# Engineering a nanobody against a bacterial NifU domain protein

The target is a bacterial NIF system FeS cluster assembly NifU C-terminal domain-containing protein.

Target sequence: MPARANTNTAAEPAGHGASGQPAARSHAATRERIGTIINLIRPAVQSDGGDVEFVEFTPGGVVRIRLHGACVGCPSSIITLKSGIERNLRDHVPEVVRVEAVE

Starting nanobody, numbered sequentially along the chain: QVQLVESGGGLVQPGGSLRLSCAASGFDLELLPMTWVRQAPGKGPEWIADIYLKEPPIRDDSTKGRFTISRDNAKNTLYLQMTSLKPEDTALYYCTASIKLGDGSRFLPLYRGPGTQVTVSS

Computed backbone of the complex, before any changes:
């Protein structure tokens, strides 16, 4: 069953099977774990008058998020929040290369 | 649905010991940096220790090694073992869940419990 990024089929597991822990994960399973972590962060951002939306996880390891509300108008807050999300994701999801904020 | 609930506080004599617990629900506490903080009346919050991933726990020197942070991921519970308690340790003790900011030196708090009171008095 060939895998594709967050489409209806499971991610193809043939990627980087040499990852340490956990054993090689499919792209879809990795996307699900990313979503779980982002959802832990969302309520705190929402209570501050903003939001963070998980947009996509690319085959190249890029996580795209969209920031809403109060954090959009404060560039240093956007940079700080994006960097914190990126650090936390990479600590738990070594497949993540970087996080990008999109429009 | 995320909740942190502390317990184990109380009145204890100087030199005594207590183990505080912080039960987490709604998330796996291993996913986030977890911290014990205390606040004495009329003072600002004081960071005690944190624990994250398999990294060695970091402790504030003000407790001089008398306090040990630990966790049990299977029970989703954070602990603070306190020994050789002094009246100066009297405070509200609470746990937080945070993320590290990109500069590595600060935490953004996400969740906090209501705390458990520790009173060290004869």
């Amino acid at each position: 069953m060939p895998a594709r990024a967050n489409t209806n089929t499971a991610a193809e597991p043939a990627g980087h099977g040499a990852s340490g822990q956990p054993a090689a994960r499919s792209h879809a399973a990795t996307r699900e774990r990313i979503g779980t972590i982002i959802n832990l962060i969302r309520p705190a951002v929402q209570s501050d008058g903003g939001d963070v939306e998980f947009v996509e996880f690319t085959p190249g390891g890029v996580v795209r998020i969209r920031l809403h509300g109060a954090c959009v108008g404060c560039p240093s807050s956007i940079i700080t929040l994006k960097s914190g999300i990126e650090r936390n994701l990479r600590d738990h999801v070594p497949e993540v290369v970087r996080v990008e904020a999109v429009e | 649905q995320v909740q942190l609930v502390e317990s184990g506080g109380g009145l204890v004599q100087p030199g005594g010991s207590l183990r505080l617990s912080c039960a987490a629900s709604g998330f796996d506490l291993e996913l986030l940096p977890m911290t014990w903080v205390r606040q004495a009346p009329g003072k600002g919050p004081e960071w005690i220790a944190d624990i994250y991933l398999k990294e060695p726990p970091i402790r504030d020197d003000s407790t001089k090694g008398r306090f040990t942070i630990s966790r049990d991921n299977a029970k989703n519970t954070l602990y603070l073992q306190m020994t050789s308690l002094k009246p100066e340790d009297t405070a509200l003790y609470y746990c937080t869940a945070s993320i590290k900011l990109g500069d590595g030196s600060r935490f953004l708090p996400l969740y906090r419990g209501p705390g458990t009171q520790v009173t060290v008095s004869s």

All structures and effects on binding described here are computed by a structure prediction model, not measured in a laboratory.

1. Glu30Asp+Leu110Tyr is predicted to be severely damaging relative to the starting nanobody, which remains the working design. Before mutation, the binder's Leu110 in CDR3 rests against target Ile41 and Ala44, while Glu30 in CDR1 only grazes target His92. Afterwards, the model cannot place the binder reliably. A bulky phenol may fit poorly on this small aliphatic patch, but the shorter acid at position 30 could also contribute.

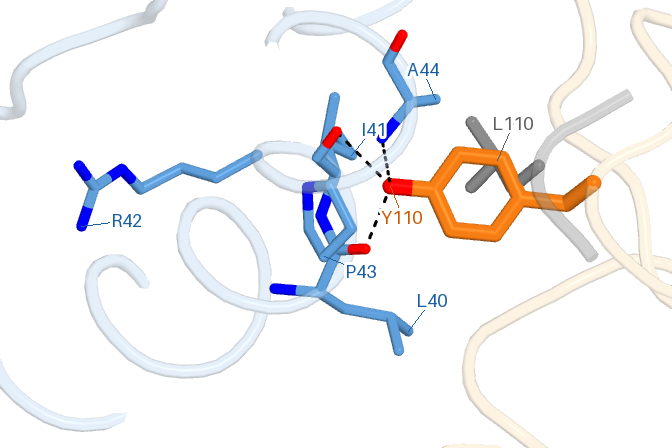
Leu110Tyr is shown with the old side chain in gray, the new one in orange, and target residues Leu40 through Ala44 in blue. Here and below, any dashes link polar atoms that lie close in one sampled model; the discussion ignores those that don't recur across predictions.

2. Gly102Asn is predicted to be tolerated, without a gain, and is not carried forward. The binder's Gly102 in CDR3 lightly touches target Ser83, Gly84 and Arg87, and asparagine brushes only Ser83. The position appears to have room for a side chain, although the amide finds no steady partner.

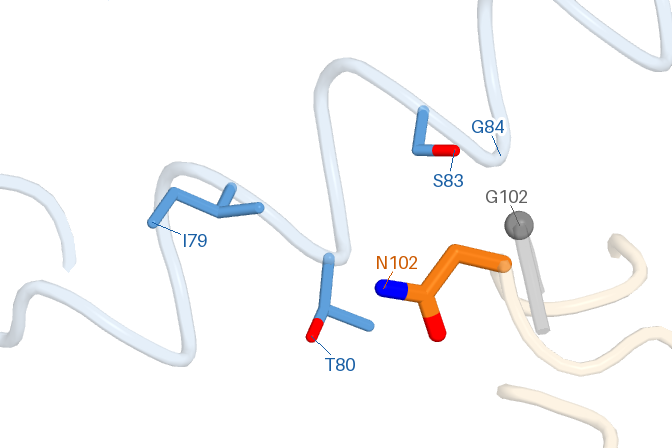
Gly102Asn appears beside target Ile79, Thr80, Ser83 and Gly84.

3. Leu31Tyr+Ile99Phe scores below the working design and is set aside. In CDR1, tyrosine keeps leucine's contacts with target Leu40 and His92 and adds packing and a hydrogen bond to Arg33, but loses the backbone hydrogen bond to Asn88. In CDR3, phenylalanine adds target Ile85 to isoleucine's contacts with Ile41, Gly84 and Asn88. The binder shifts, so that its Lys100 backbone bonds to target Asn88 and its Leu101 leaves target Thr80. One or both rings may displace the binder, offsetting the added contacts.

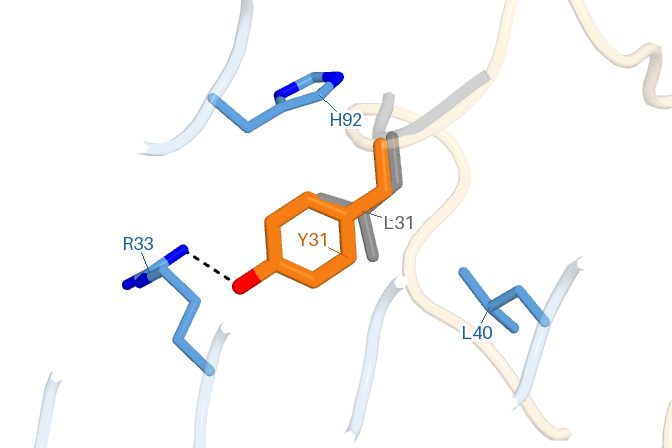
Leu31Tyr is drawn with target Arg33, Leu40 and His92.

4. Leu31Ala+Leu110Met gives a large predicted loss and is discarded. No dependable binding geometry remains. Alanine lacks most of the side chain that meets target Leu40 and His92, and methionine replaces the branched group on target Ile41 and Ala44 with a more flexible one. Either change could loosen the hydrophobic fit.

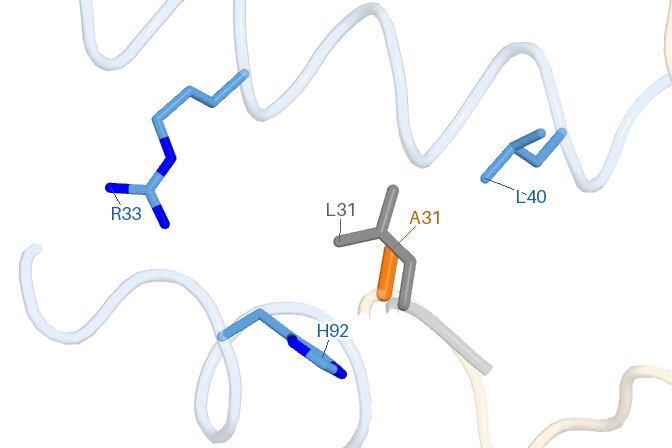
Target Arg33, Leu40 and His92 are shown around Leu31Ala.

5. Ile99Asn+Leu110Phe greatly underperforms in silico, leaving the working design unchanged. Both original side chains lie against target Ile41, and the variant has no well-defined placement. A polar amide at position 99 would be costly to bury there, and a ring at 110 may crowd the target helix, but these effects cannot be separated.

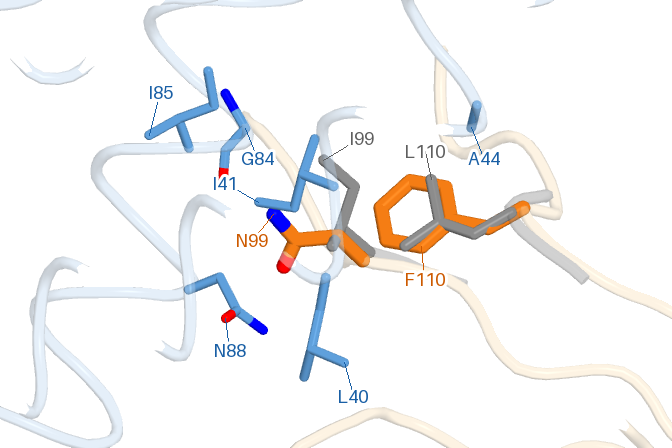
Ile99Asn+Leu110Phe is overlaid on the earlier pose, with target Leu40, Ile41, Ala44, Gly84, Ile85 and Asn88.

6. Tyr111Val scores far below the working design and is dropped. The binder's Tyr111 in CDR3 forms a hydrogen bond to the backbone of target Leu40, and with valine the model finds no convincing complex. Valine has neither the reach nor the hydroxyl of tyrosine, which suggests that this side chain helps anchor the binder.

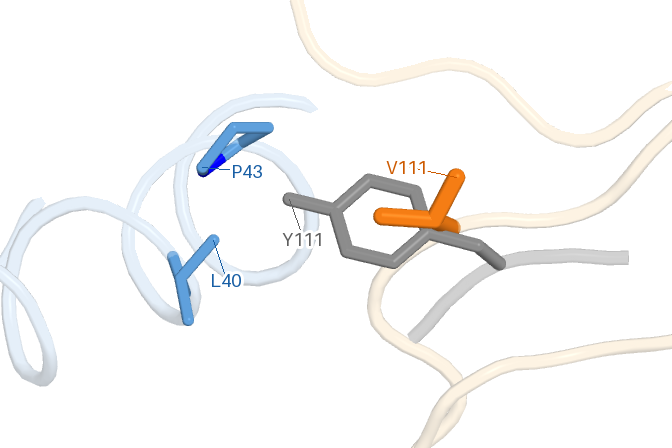
Tyr111Val is shown near target Leu40 and Pro43.

7. Ile99Gln+Leu101Gln is predicted to be highly damaging and is not kept. The binder's Ile99 spans target Ile41, Gly84 and Asn88, and its Leu101 covers target Thr80. With glutamines, the binding mode becomes uncertain. Polarity at position 99, between the two target helices, is a plausible cause, although this pair does not isolate it.

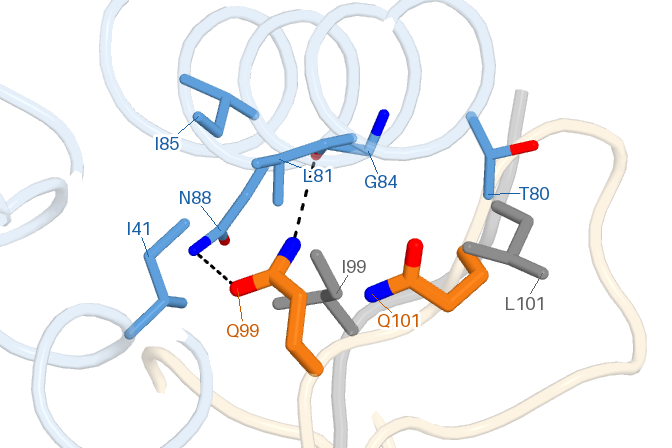
Ile99Gln+Leu101Gln appears with target Ile41, Thr80, Leu81, Gly84, Ile85 and Asn88.

8. Leu108Asn brings a predicted loss, so leucine stays. This CDR3 residue only skims target Leu81, and asparagine makes no lasting contact at all. So faint a contact hardly explains the result. Leucine may also support the loop or shield the edge of the interface from water.

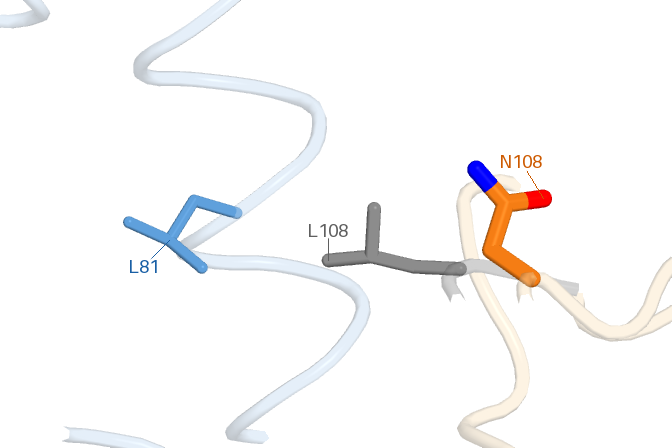
Leu108Asn is drawn with target Leu81.

9. Leu31Gln underperforms in silico by a wide margin and is rejected. The binder's Leu31 nestles against target Leu40 and His92, while its backbone bonds to Asn88 and His92. Glutamine has the same backbone groups, yet the complex can no longer be modelled with confidence. This single mutation suggests that the nonpolar side chain holds those groups in position.

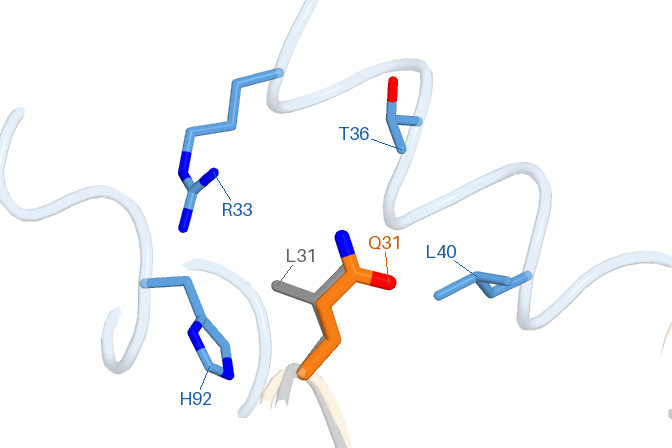
Leu31Gln is superimposed on the earlier pose beside target Arg33, Thr36, Leu40 and His92.

10. Tyr111Phe is predicted to be damaging, and tyrosine is retained. Removing the hydroxyl abolishes the hydrogen bond to the backbone of target Leu40 and leaves only a glancing contact. The loss is smaller than with valine, so both the ring and its hydroxyl probably contribute.

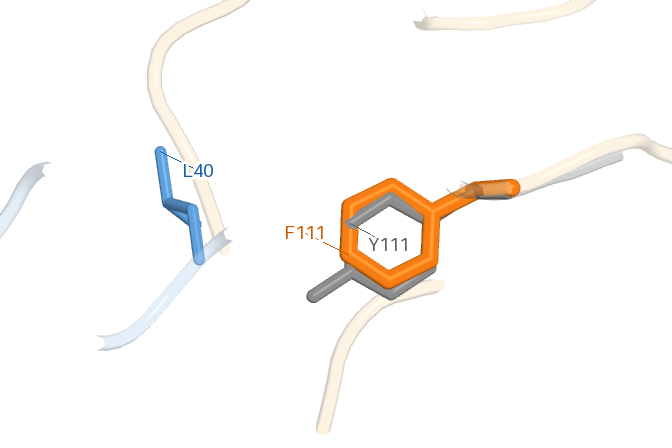
Tyr111Phe is shown with target Leu40, the old binder overlaid on the new pose.

11. Leu101Asp scores about level with the working design and is not adopted. Packing against target Thr80 gives way to faint contacts with Gly84 and Arg87. As the binder moves, its Lys100 gains a backbone hydrogen bond to target Asn88 and a salt bridge with target Asp91, while its Leu31 loses the backbone bond to Asn88. These gains and losses may roughly cancel.

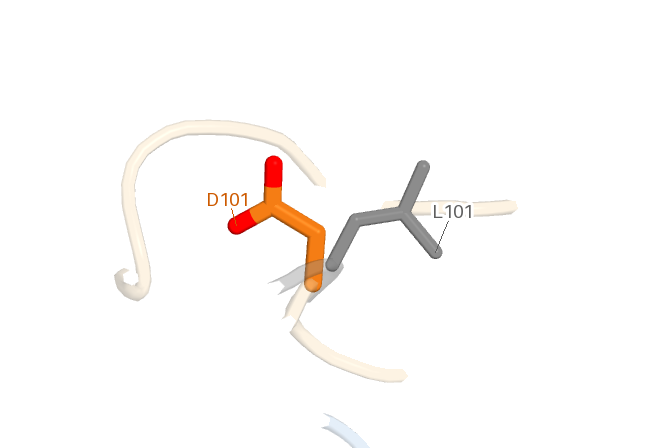
Leu101Asp is shown with the old binder overlaid on the new pose and no target residue near enough to draw.

12. Ile99Leu is predicted to be advantageous, and this variant becomes the working design. Leucine touches the same target residues as isoleucine, Ile41, Gly84 and Asn88, and the backbone of binder Gly102 gains a hydrogen bond to target Arg87. Moving the branch point one carbon outward preserves size and hydrophobicity, and may let CDR3 settle more comfortably against the helices.

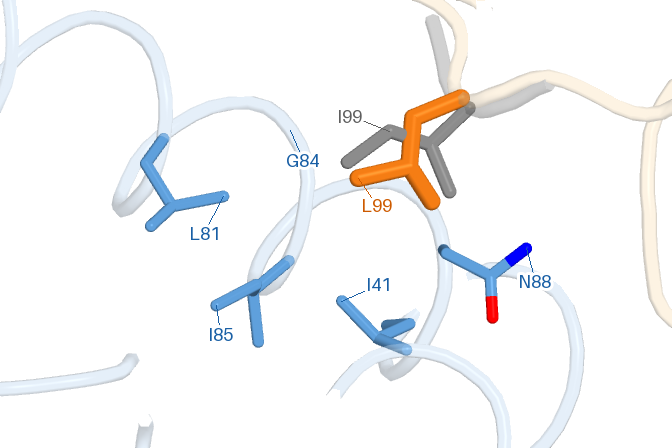
Ile99Leu appears among target Ile41, Leu81, Gly84, Ile85 and Asn88, the old binder overlaid on the new pose.

13. Phe27Trp+Gly102Pro outperforms the working design in silico, and both mutations are carried forward. In CDR1, tryptophan lies on target Leu40 as phenylalanine does. Proline, which has no backbone NH, trades glycine's hydrogen bond to target Arg87 for packing against Ser83. Binder Glu55 in CDR2 now forms a salt bridge with target Arg87, and binder Tyr111 packs against target Ala44 and bonds to its backbone. A larger ring, a stiffer loop or both could underlie the gain.

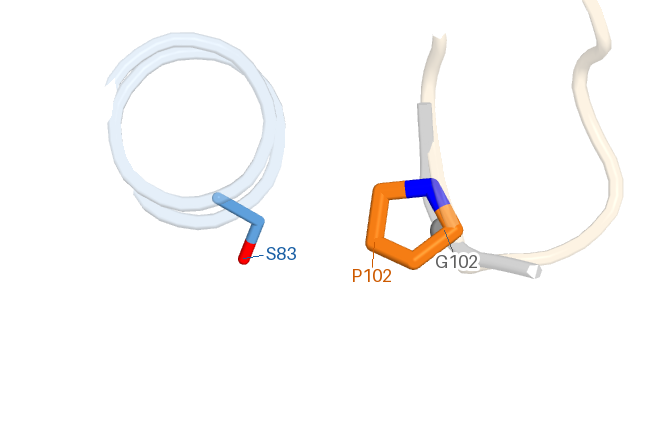
Gly102Pro is drawn beside target Ser83.

14. Leu32Phe+Lys100His yields a predicted gain and enters the working design. In CDR1, leucine reaches only target Leu40, whereas phenylalanine also reaches Ile41 and Asn88, bridging the helices. In CDR3, lysine holds a positive charge close to target Arg87, whereas the mostly neutral histidine just brushes Gly84 and Arg87, probably easing repulsion. The binder shifts, bringing its Phe107 onto target Thr80 and Leu81 and its Leu108 onto target Ala44. In exchange, its Leu31 leaves target Leu40 and its Tyr111 leaves target Ala44.

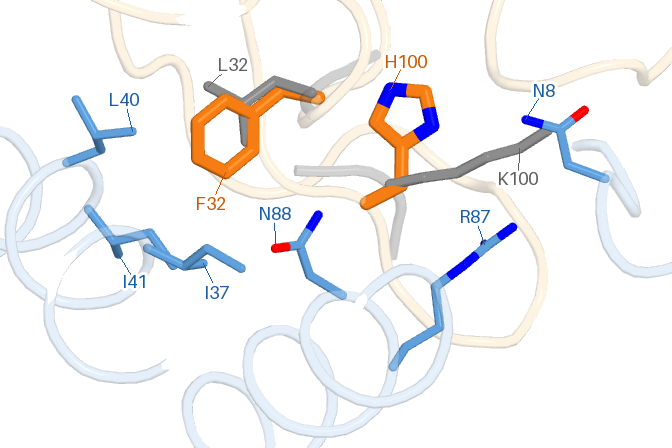
Leu32Phe+Lys100His is shown with target Ile37, Leu40, Ile41, Arg87 and Asn88, the old binder overlaid on the new pose.

15. Phe32Ser+Pro109Ile produces a large predicted loss and is discarded. Serine gives up the ring's packing and merely grazes target Asn88, while isoleucine in CDR3 loses proline's light touch on target Ala44. The binder repositions, gaining contacts through His100 and Tyr111, but its Leu99 leaves target Ile41, its Phe107 leaves target Thr80, and its Leu101 loses a backbone bond to target Arg87. A gap at the hydrophobic center is a likely cause, though replacing proline may also reshape the loop.

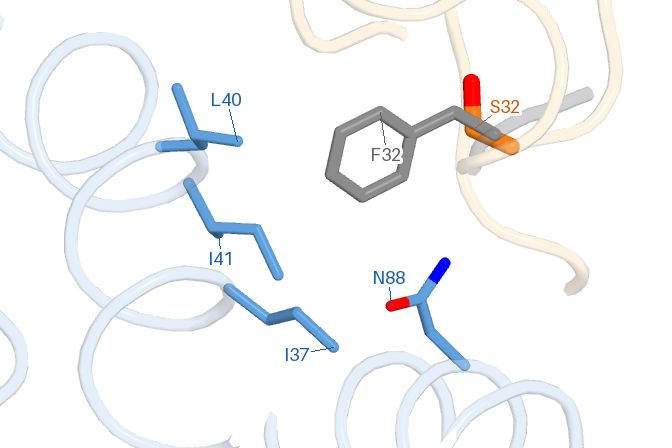
Phe32Ser appears with target Ile37, Leu40, Ile41 and Asn88.

16. Ile58His is predicted to be neutral, and the working design keeps isoleucine. Neither residue at this CDR2 position contacts the target consistently. The pose nevertheless changes: binder His100, Leu108 and Tyr111 gain packing, while binder Phe107 loses its packing and Leu101 its backbone bond to target Arg87. These CDR3 contacts seem able to substitute for one another.

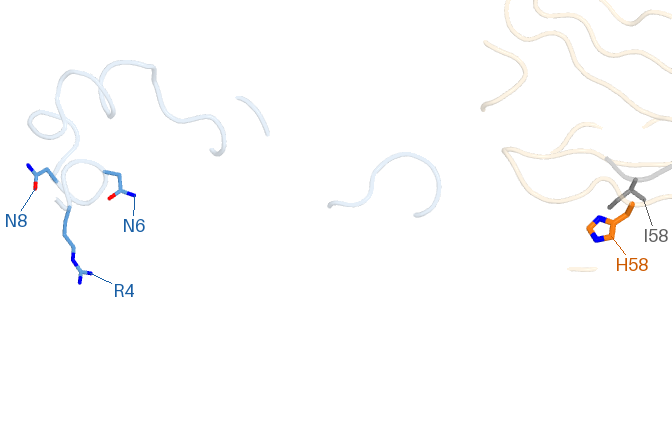
Ile58His is drawn with target Arg4, Asn6 and Asn8.

17. Leu31Arg+Leu99Gln scores far below the working design and is not retained. The binder's Leu31 sits against target Ile37 and His92, and its Leu99 against target Ile41, Gly84, Ile85 and Asn88. With a charge and an amide in their places, no reliable arrangement emerges. Both groups are costly to strip of water, which would fit the other losses involving polar residues at these positions.

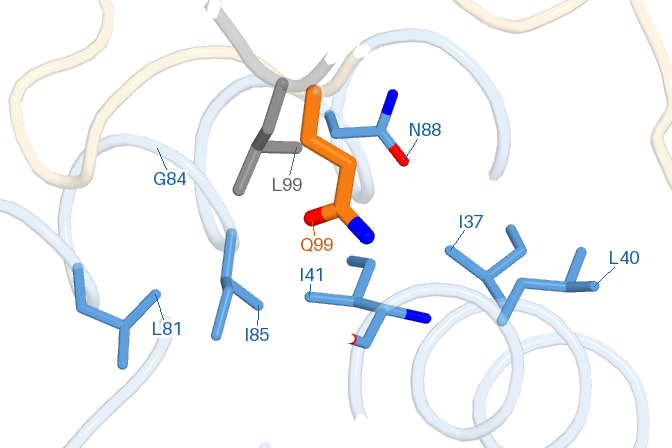
Leu99Gln is overlaid on the earlier pose among target Ile37, Leu40, Ile41, Leu81, Gly84, Ile85 and Asn88.

18. Phe32Leu+Ser105Asp underperforms in silico and is set aside. Leucine retains target Leu40 but loses Ile41 and Asn88. In CDR3, serine has no stable target contact, and aspartate only approaches target Arg87. In the altered pose, binder His100 bonds to that arginine and binder Leu31 regains target Leu40, but the binder's Glu55 salt bridge and Phe107 packing disappear. The result is consistent with a preference for phenylalanine at 32, although the new acid may share responsibility.

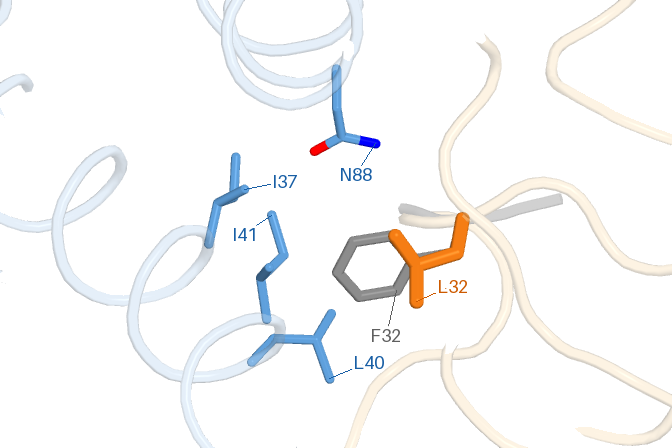
Phe32Leu is shown beside target Ile37, Leu40, Ile41 and Asn88.

The best design overall is variant 14, which carries Phe27Trp+Leu32Phe+Ile99Leu+Lys100His+Gly102Pro. It scores far above the starting nanobody, and its interface is predicted with confidence.

Final sequence: QVQLVESGGGLVQPGGSLRLSCAASGWDLELFPMTWVRQAPGKGPEWIADIYLKEPPIRDDSTKGRFTISRDNAKNTLYLQMTSLKPEDTALYYCTASLHLPDGSRFLPLYRGPGTQVTVSS

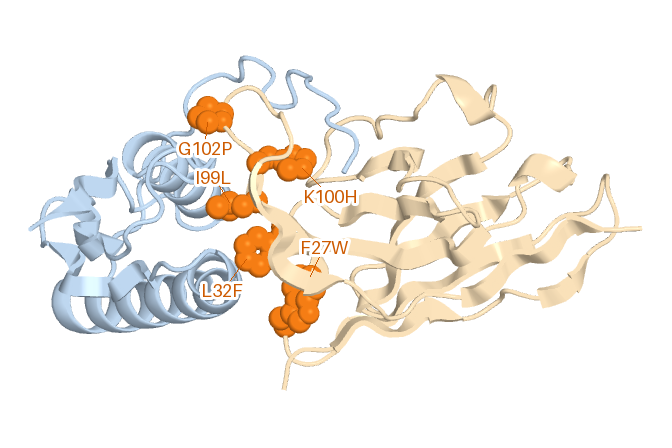
The whole final complex shows the target in pale blue, the binder in pale orange, and side chains that differ from the start as orange spheres.

The predictions favor a binder that lays closely fitting nonpolar side chains across two target helices, one bearing Ile37 to Ala44 and the other Thr80 to His92. At the center, they favor leucine at binder positions 31 and 99, and tyrosine at 111 to bond with the backbone of target Leu40. The binder's Phe32 and Leu110 cover target Ile41, though support for them, as for Trp27, His100 and Pro102, comes only from paired mutations.

Around this center, the favored design keeps binder Leu108 nonpolar and meets target Arg87 with binder Glu55, with no lysine at 100. The binder's Tyr52 hydrogen bonds to target Asn88, Asp91 and His92, but its importance is untested. Binder positions 58, 101 and 102 accept some change. The predictions argue against polar residues at 31 and 99, a smaller side chain at 32, and loss of the hydroxyl at 111. They also caution against aromatic rings at 31, 99 and 110, each of which appears only in a pair that scores below its parent.